Designing a nanobody against FeoA

A protein surface that mixes oily side chains with charged ones poses a chemical problem: a binder has to cover the nonpolar parts without cutting the charges off from water and leaving them unpaired. This site on FeoA from Methanobacteriaceae is such a mixture, spread over loops, strands and helices.

The target sequence: MTTVNDLKPGETGIVKRHKVKGSLGKHLKEMGLVNGTPIKLERVAPLGYPVEIRIQGFSLALRKEEAESIELE

The starting nanobody: EVQLVESGGGLVQPGGSLTLSCAASGSISNIYTMAWYRQAPGKKRELVAGIDDDGDTKYMDSVKGRFTISRDNAKNSVYLQMNSLRAEDTAVYYCAADIFETPFEAKDYWGQGTLVTVSS

Computed backbone of the complex, before any changes:
Amino acid sequence: MTTVNDLKPGETGIVKRHKVKGSLGKHLKEMGLVNGTPIKLERVAPLGYPVEIRIQGFSLALRKEEAESIELE
Amino acid sequence: EVQLVESGGGLVQPGGSLTLSCAASGSISNIYTMAWYRQAPGKKRELVAGIDDDGDTKYMDSVKGRFTISRDNAKNSVYLQMNSLRAEDTAVYYCAADIFETPFEAKDYWGQGTLVTVSS
């Protein structure tokens, strides 16, 4: 299973599904994070987390468990 | 606005110990990670140790077993206990934090640094 955690900075993946909970999960749904949406990893903080992604023209910071919850094709 | 202030640097002999402290102040919401970096003259800044909000830690190989990072979430503070110091540990040590200011956005904050000199 491939998730956002498997991307390297600059790489793009295609969202298969996500299980992100809470307000971030709601926000991602509102922004159109669905099966087939391209998602780009822009930056990884030096400790490995958080990670910054680009989706639908927006940038978001993801905690470790949030990045693990976004499955890629 | 968030400020990180380091303290505890100084001159110490090889084999000695120091404790670095860093406190975050200002409009602080959710500190996700805190870390110590160092930069020796003529070298690039490198991660020394980091700790996340669950208490999970990471250390560079050359400091494992000698340095211990810890945090006090109530005081928004991070500490670096440095034991068995060596000349190669001489550097300016910087505190850093990644803070979620909204559930969706985090920013990196950096302190001004504290000098640690390990010399006979």

All structures and effects described here came from computation, with nothing measured by experiment. Residues are numbered sequentially along each chain, not by an antibody scheme.

The nanobody has three binding loops, CDR1 to CDR3, on a supporting framework. At the start, Y32 in CDR1 lay against target Y49, P50 and R63 and hydrogen-bonded to the K64 backbone. Framework Y37 and L47 covered target P46, while binder T33 and K58 met target L47. In CDR3, F100 rested on target P50, A61 and R63, and F104 touched target S23, L24 and H27 while forming a backbone-to-backbone hydrogen bond with A61.

The first mutant combined N30S in CDR1 with F100W and F104Y in CDR3, and predicted affinity fell. N30 had only grazed target R63, whereas both phenylalanines had been well seated. Larger, more polar rings may have fitted poorly, but the mutant could not be placed reliably on FeoA, so its contacts are unknown.

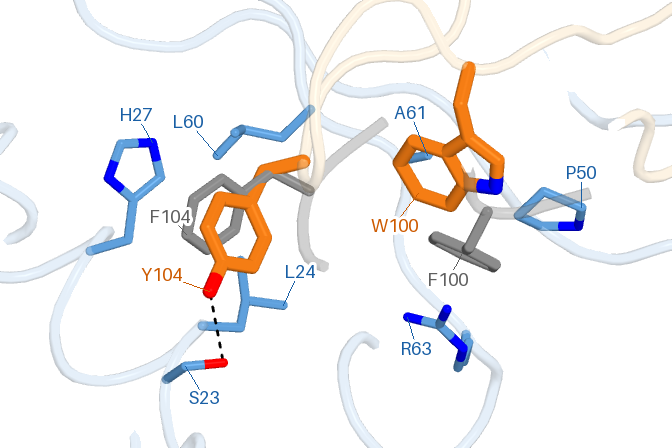
F104Y and F100W, with old side chains gray, new ones orange, and target residues including H27, P50 and R63 blue. The close-ups each come from a single predicted structure, whose polar contacts are dashed; the text counts only contacts that most of the models share.

F104Y, K107R and D108E, all in CDR3, left predicted affinity about the same. The tyrosine kept the backbone bond to target A61 and traded S23 for L60. Position 107 had no lasting contact before or after. The longer E108 formed a salt bridge with target R43, which aspartate had hardly reached, but with no net gain the starting design stayed.

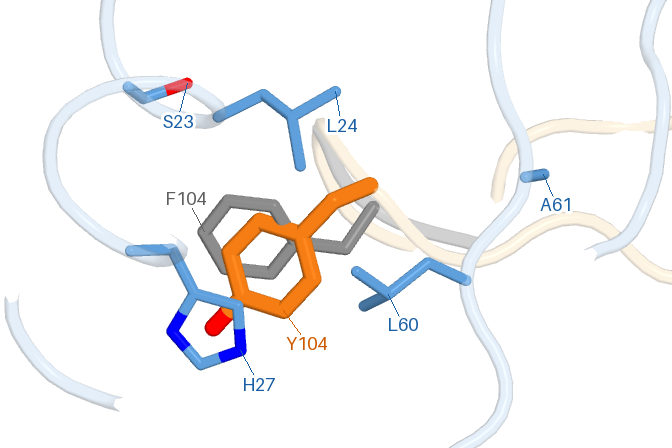
F104Y beside target S23, L24, H27, L60 and A61.

Y32W in CDR1, with D98N and F104V in CDR3, was predicted to weaken binding. These replacements enlarged the ring beside target Y49, removed a charge beside P50 and shortened the side chain at L24 and H27. No dependable binding geometry emerged to show which mattered.

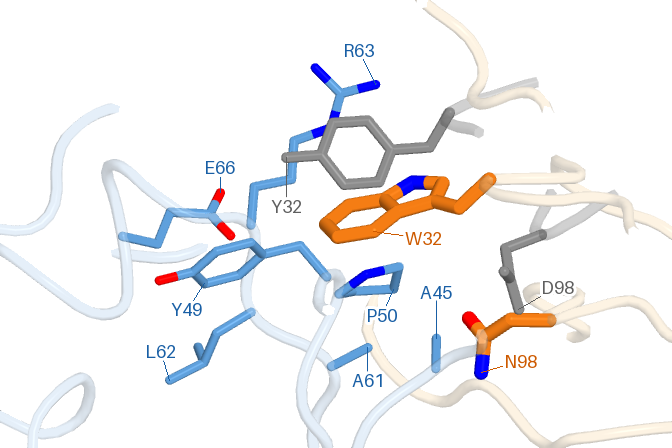
Y32W and D98N near target Y49, P50 and R63.

With F100E, F104M and A106W in CDR3, predicted affinity fell sharply. Both phenylalanine rings were gone, and a bulky tryptophan replaced an alanine that had brushed target P50 and A61. Putting a carboxylate against that same nonpolar pair at position 100 could be costly, although the new arrangement was too uncertain to tell.

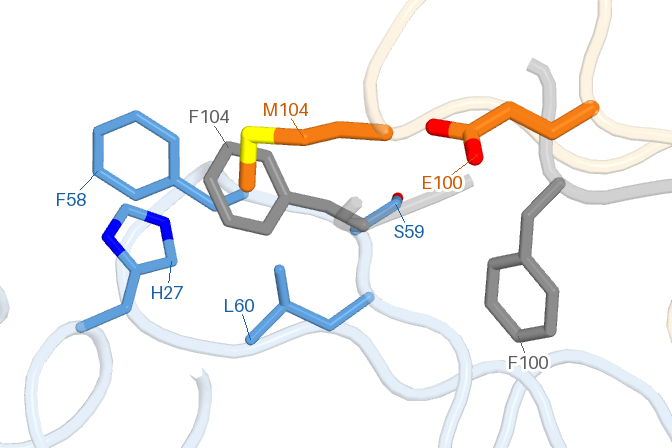
F104M and F100E near target H27, F58, S59 and L60, with the old binder laid onto the new pose.

N30S, K58E and I99G, one in each CDR, were computed to be unfavorable. Of the original residues, only K58 had made a substantial contact, with target L47. Charge reversal there, or a floppier CDR3 from the glycine, might be responsible, but the model gave no trustworthy placement.

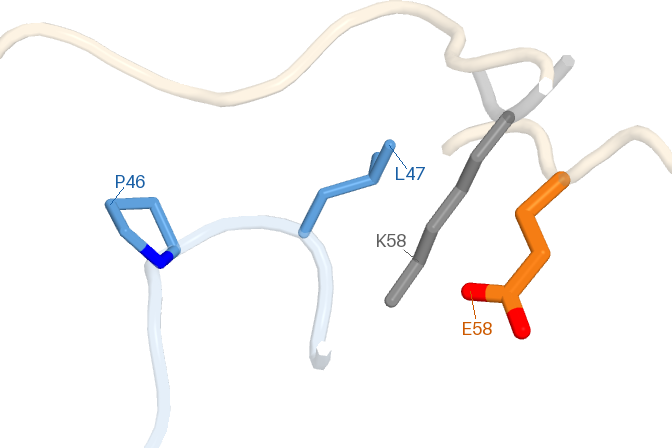
K58E next to target P46 and L47.

The modelled interaction was essentially unchanged by I51M in CDR2 with A106M and D108N in CDR3. Position 51 stayed marginal, M106 settled onto target P50 and A61, and N108 met R43. Binder T33 also gained target P46, but Y32, Y37 and D98 lost their respective contacts with target R63, P46 and P50. Gains and losses apparently cancelled, and the starting design remained the best design so far.

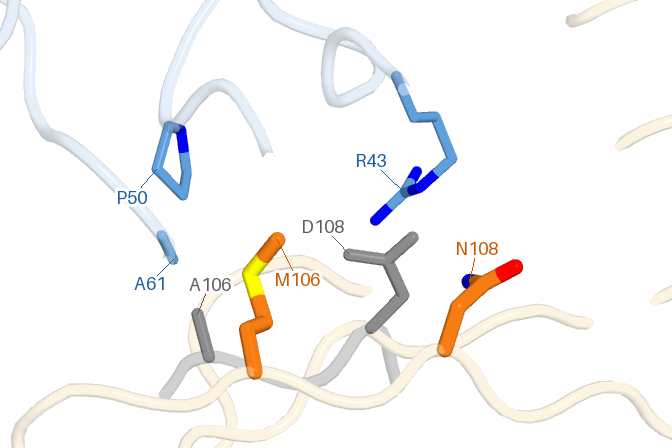
A106M and D108N with target R43, P50 and A61.

D54K in CDR2 and P103D in CDR3 were predicted to strengthen binding. D54 had lacked a stable partner, whereas the longer, positive lysine formed a salt bridge with target E65. P103 had only skimmed the surface, but D103 hydrogen-bonded to target S23 and, through its backbone, to R63. Binder L47 and F104 also picked up target L47 and L60, respectively. Either replacement could have supplied the gain, and both were carried forward.

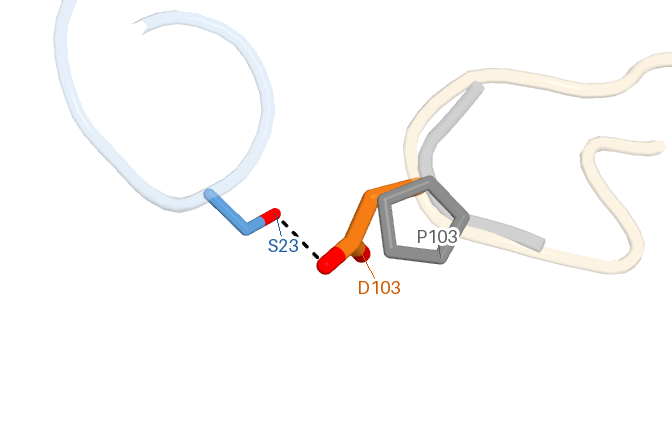
P103D beside target S23.

Predicted affinity was much lower with Y32F, I51V and F100Y, spread over the three CDRs. Position 51 had been peripheral, but both rings had lain against target P50 and R63. One lost a hydroxyl and the other gained one, which suggests that this patch is sensitive to where polar groups sit. No reliable structure was obtained to confirm it.

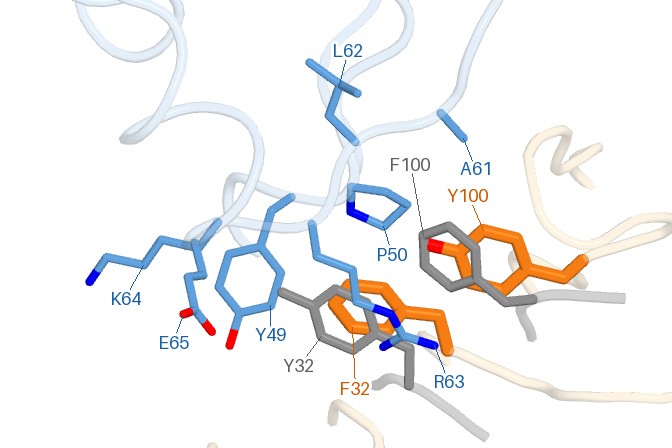
Y32F and F100Y among target Y49, P50, A61 and R63.

G50W and D52L in CDR2, plus E105L in CDR3, made the modelled interaction weaker. W50 covered target L47 and Y49 and bonded to the L47 backbone, while L105 remained at the margin. L52 touched target Y49 and K64 but could not keep aspartate's hydrogen bond to Y49. Binder L47 and K58 also left target L47. Such losses may have outweighed the new contacts here and around CDR1.

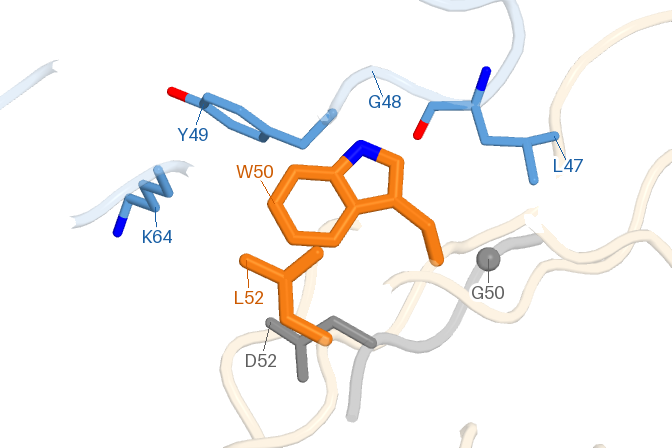
G50W and D52L with target L47, G48, Y49 and K64.

With F104V, A106V and K107R in CDR3, predicted affinity rose. V104 gave up target L24 and H27 but kept L60 and the backbone bond to A61. V106 sat against target P50 and A61, which alanine had scarcely reached, and R107 remained unengaged. Better filling of that nonpolar patch is a plausible cause, though it was not tested alone. All three replacements were kept.

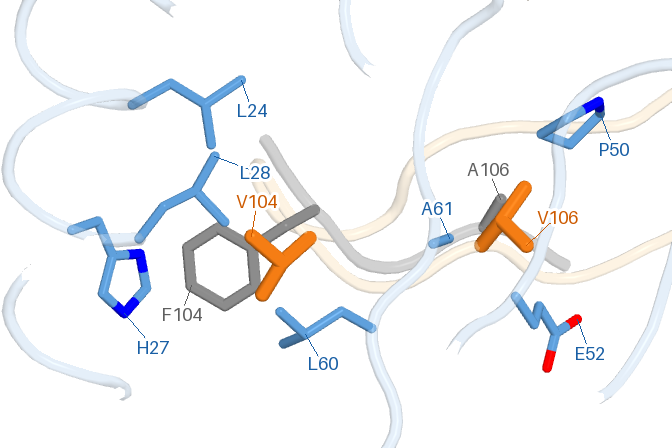
F104V and A106V near target L24, H27, P50, L60 and A61.

N30S and T33V in CDR1, together with D108E in CDR3, lowered predicted affinity. Valine touched target L47 and Y49 just as threonine had, S30 merely grazed R63, and E108 found no steady partner. These contacts do not explain the decline.

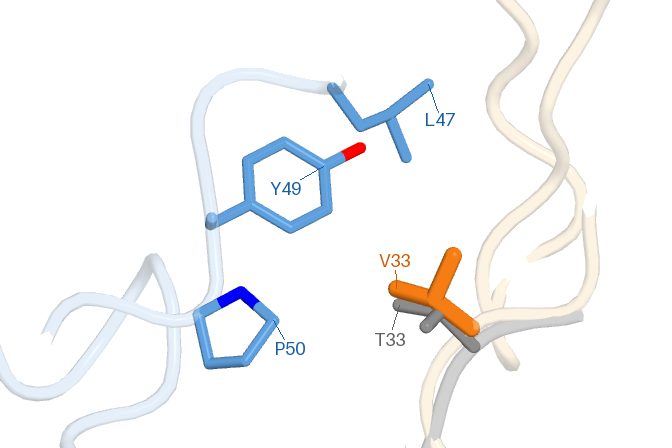
T33V beside target L47, Y49 and P50.

T33V and D108E, this time with D98E in CDR3, were computed to be favorable. E98 kept its contact with target P50, and both glutamates now formed salt bridges with R43. V33 held the same neighbors, while binder V104 gained target M31 and V106 gained target E52. Glutamate's extra carbon at 98 probably brought the charge within reach, although this mutant also differed from the previous one in retaining N30. It became the best design so far.

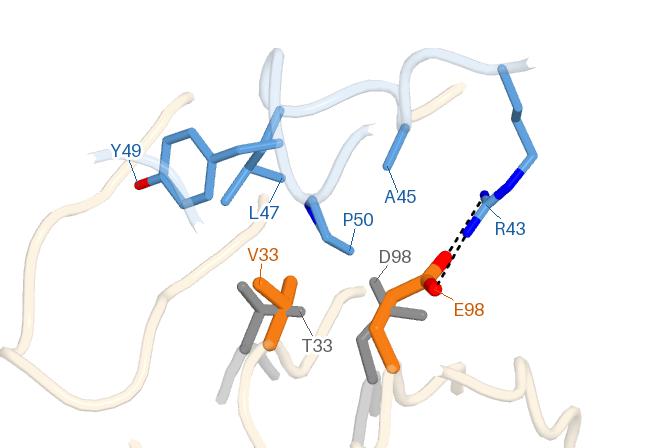
T33V and D98E with target R43, L47, Y49 and P50.

Y32Q, D52F and V104L, one per CDR, were predicted to weaken binding greatly. Q32 hydrogen-bonded to target R63 but lost the tyrosine's hold on Y49, P50 and the K64 backbone. F52 lay against target L47 and Y49 without the former hydrogen bond, and L104 exchanged target M31 for L24. A loosened grip around Y49 seems the likeliest reason.

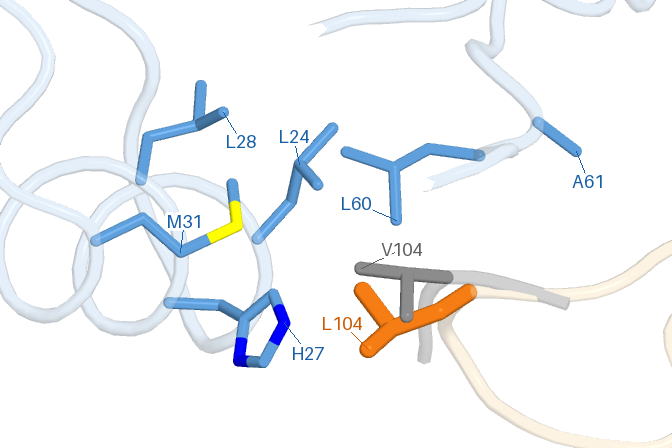
V104L among target L24, H27, M31 and A61.

Predicted affinity dropped steeply with Y32F in CDR1 and E98W and V104F in CDR3. F32 preserved the ring contacts but lost the bond to the target K64 backbone. W98 moved onto target A45 and P46, giving up the R43 salt bridge, and binder V33 came away from target L47 and Y49. F104 reached target L24 and L60 in place of M31, apparently too little to compensate.

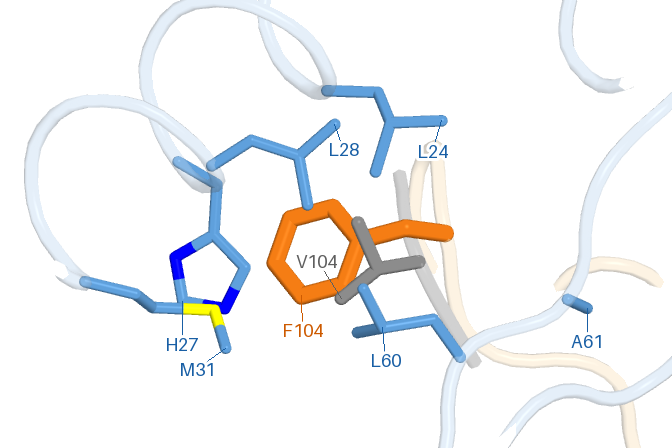
V104F among target L24, H27, M31 and L60.

G50T and D56E in CDR2, with E98D in CDR3, were computed to be strongly unfavorable. The two CDR2 positions had made only glancing contacts, whereas E98 had paired with target R43. A shorter acid or crowding at position 50 could be to blame, but the complex could not be modelled with confidence.

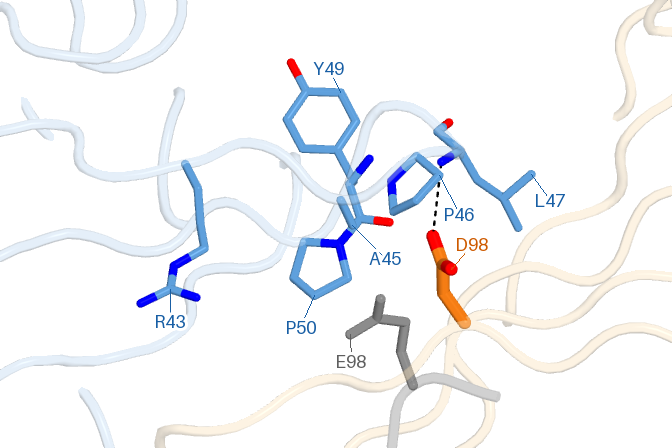
E98D near target R43, A45 and P50.

The modelled interaction became much weaker with V33T, K58E and V106T, one in each CDR. T33 lost target Y49, and T106 kept A61 but lost target P50 and E52. E58 could not donate lysine's hydrogen bond to the target P46 backbone, and binder D52 also parted from Y49. Threonine resembles valine in shape, so its polarity may have contributed alongside the charge reversal.

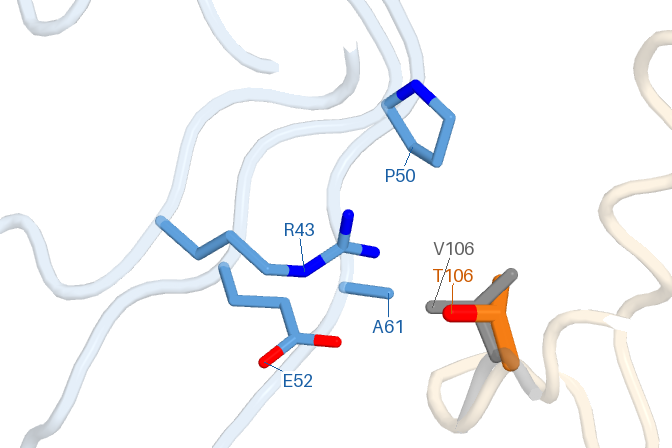
V106T with target R43, P50, E52 and A61.

K54D and K58E in CDR2, combined with V106S in CDR3, left predicted affinity far lower. Turning the lysines into acids removed the salt bridge to target E65 and the bond to the P46 backbone. The small serine hardly reached the patch that valine had covered, and binder E108 lost its bridge to target R43. Several losses probably added up.

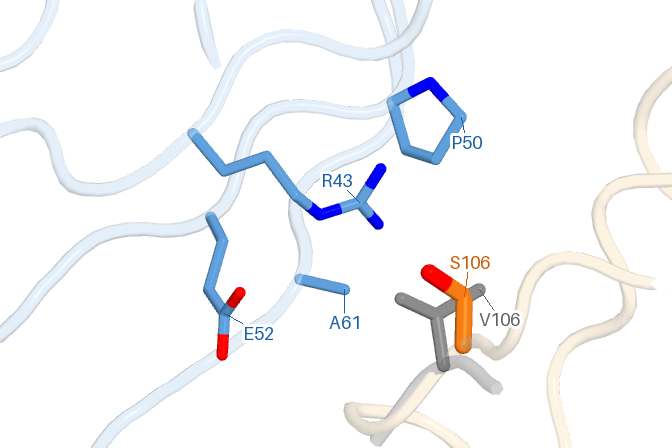
V106S with target R43, P50, E52 and A61.

V33F, D56Q and V106W, again one per CDR, brought a large fall in predicted affinity. D56 had been peripheral, but V33 had fitted against target L47 and Y49, and V106 against target P50, E52 and A61. Aromatic rings may be too large for those spaces, though no convincing placement was found to show a clash.

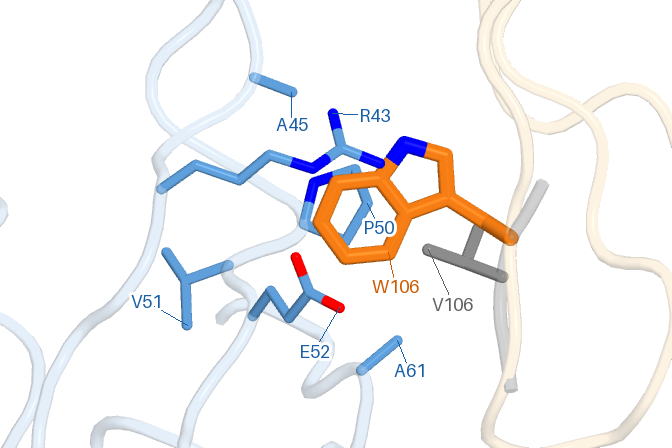
V106W near target R43, P50, E52 and A61.

D52T in CDR2, with E98D and D103E in CDR3, was predicted to weaken binding. T52 lost target Y49, and D98 kept P50 without bridging to R43. E103 still touched target L24 but lacked the hydrogen bonds that D103 had by then been making to H27 and R63. Binder D56 gained a salt bridge to target K64 as K54 lost its own to E65. The result suggests that an acid's length matters as well as its charge.

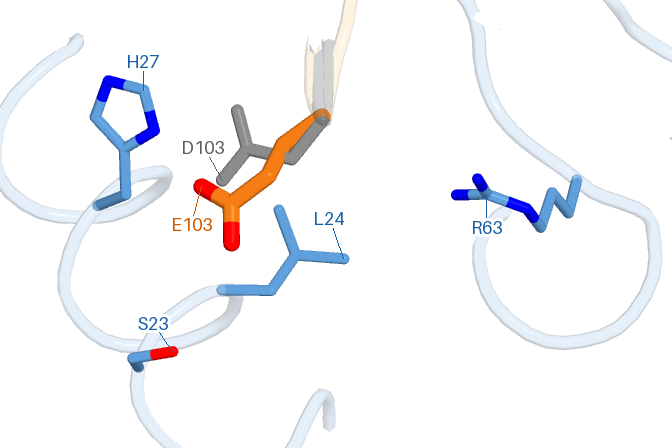
D103E beside target S23, L24, H27 and R63.

The best design overall carried T33V, D54K, D98E, P103D, F104V, A106V, K107R and D108E. Its predicted affinity was far higher than that of the starting nanobody, and its interface was modelled with confidence.

The final sequence: EVQLVESGGGLVQPGGSLTLSCAASGSISNIYVMAWYRQAPGKKRELVAGIDDKGDTKYMDSVKGRFTISRDNAKNSVYLQMNSLRAEDTAVYYCAAEIFETDVEVREYWGQGTLVTVSS

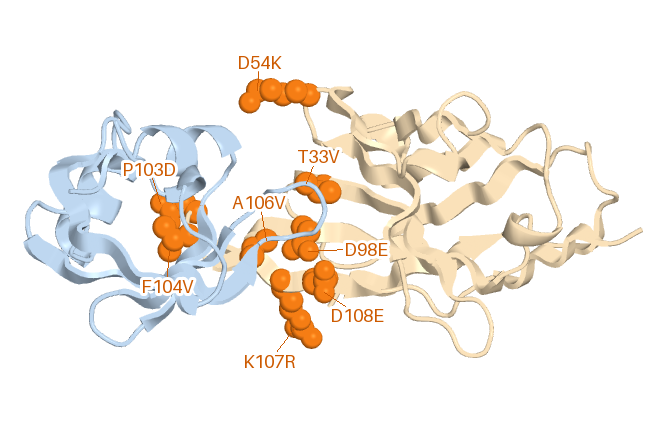
The whole final complex, with FeoA pale blue, the nanobody pale orange and the side chains that differ from the start as orange spheres.

On this target, the predictions favored a close-fitting cover over the loop from P46 to P50 and the nearby A61. That meant aromatic rings at binder Y32 and F100, compact valines at 33 and 106, and framework Y37 and L47 against target P46. Position 104 kept its backbone bond to target A61 with several side chains, and valine was sufficient there.

Around that cover, they favored polar groups with the charge and reach to find a partner: glutamates at 98 and 108 for target R43, lysine at 54 for E65, lysine at 58 for the P46 backbone, and aspartates at 52 and 103 for target Y49 and H27. Because replacements came in groups, each preference is an inference. With that caution, the predictions argued against altering binder Y32 or F100, replacing the paired acids, making the contacting lysines acidic, or putting a polar or very bulky side chain at 106.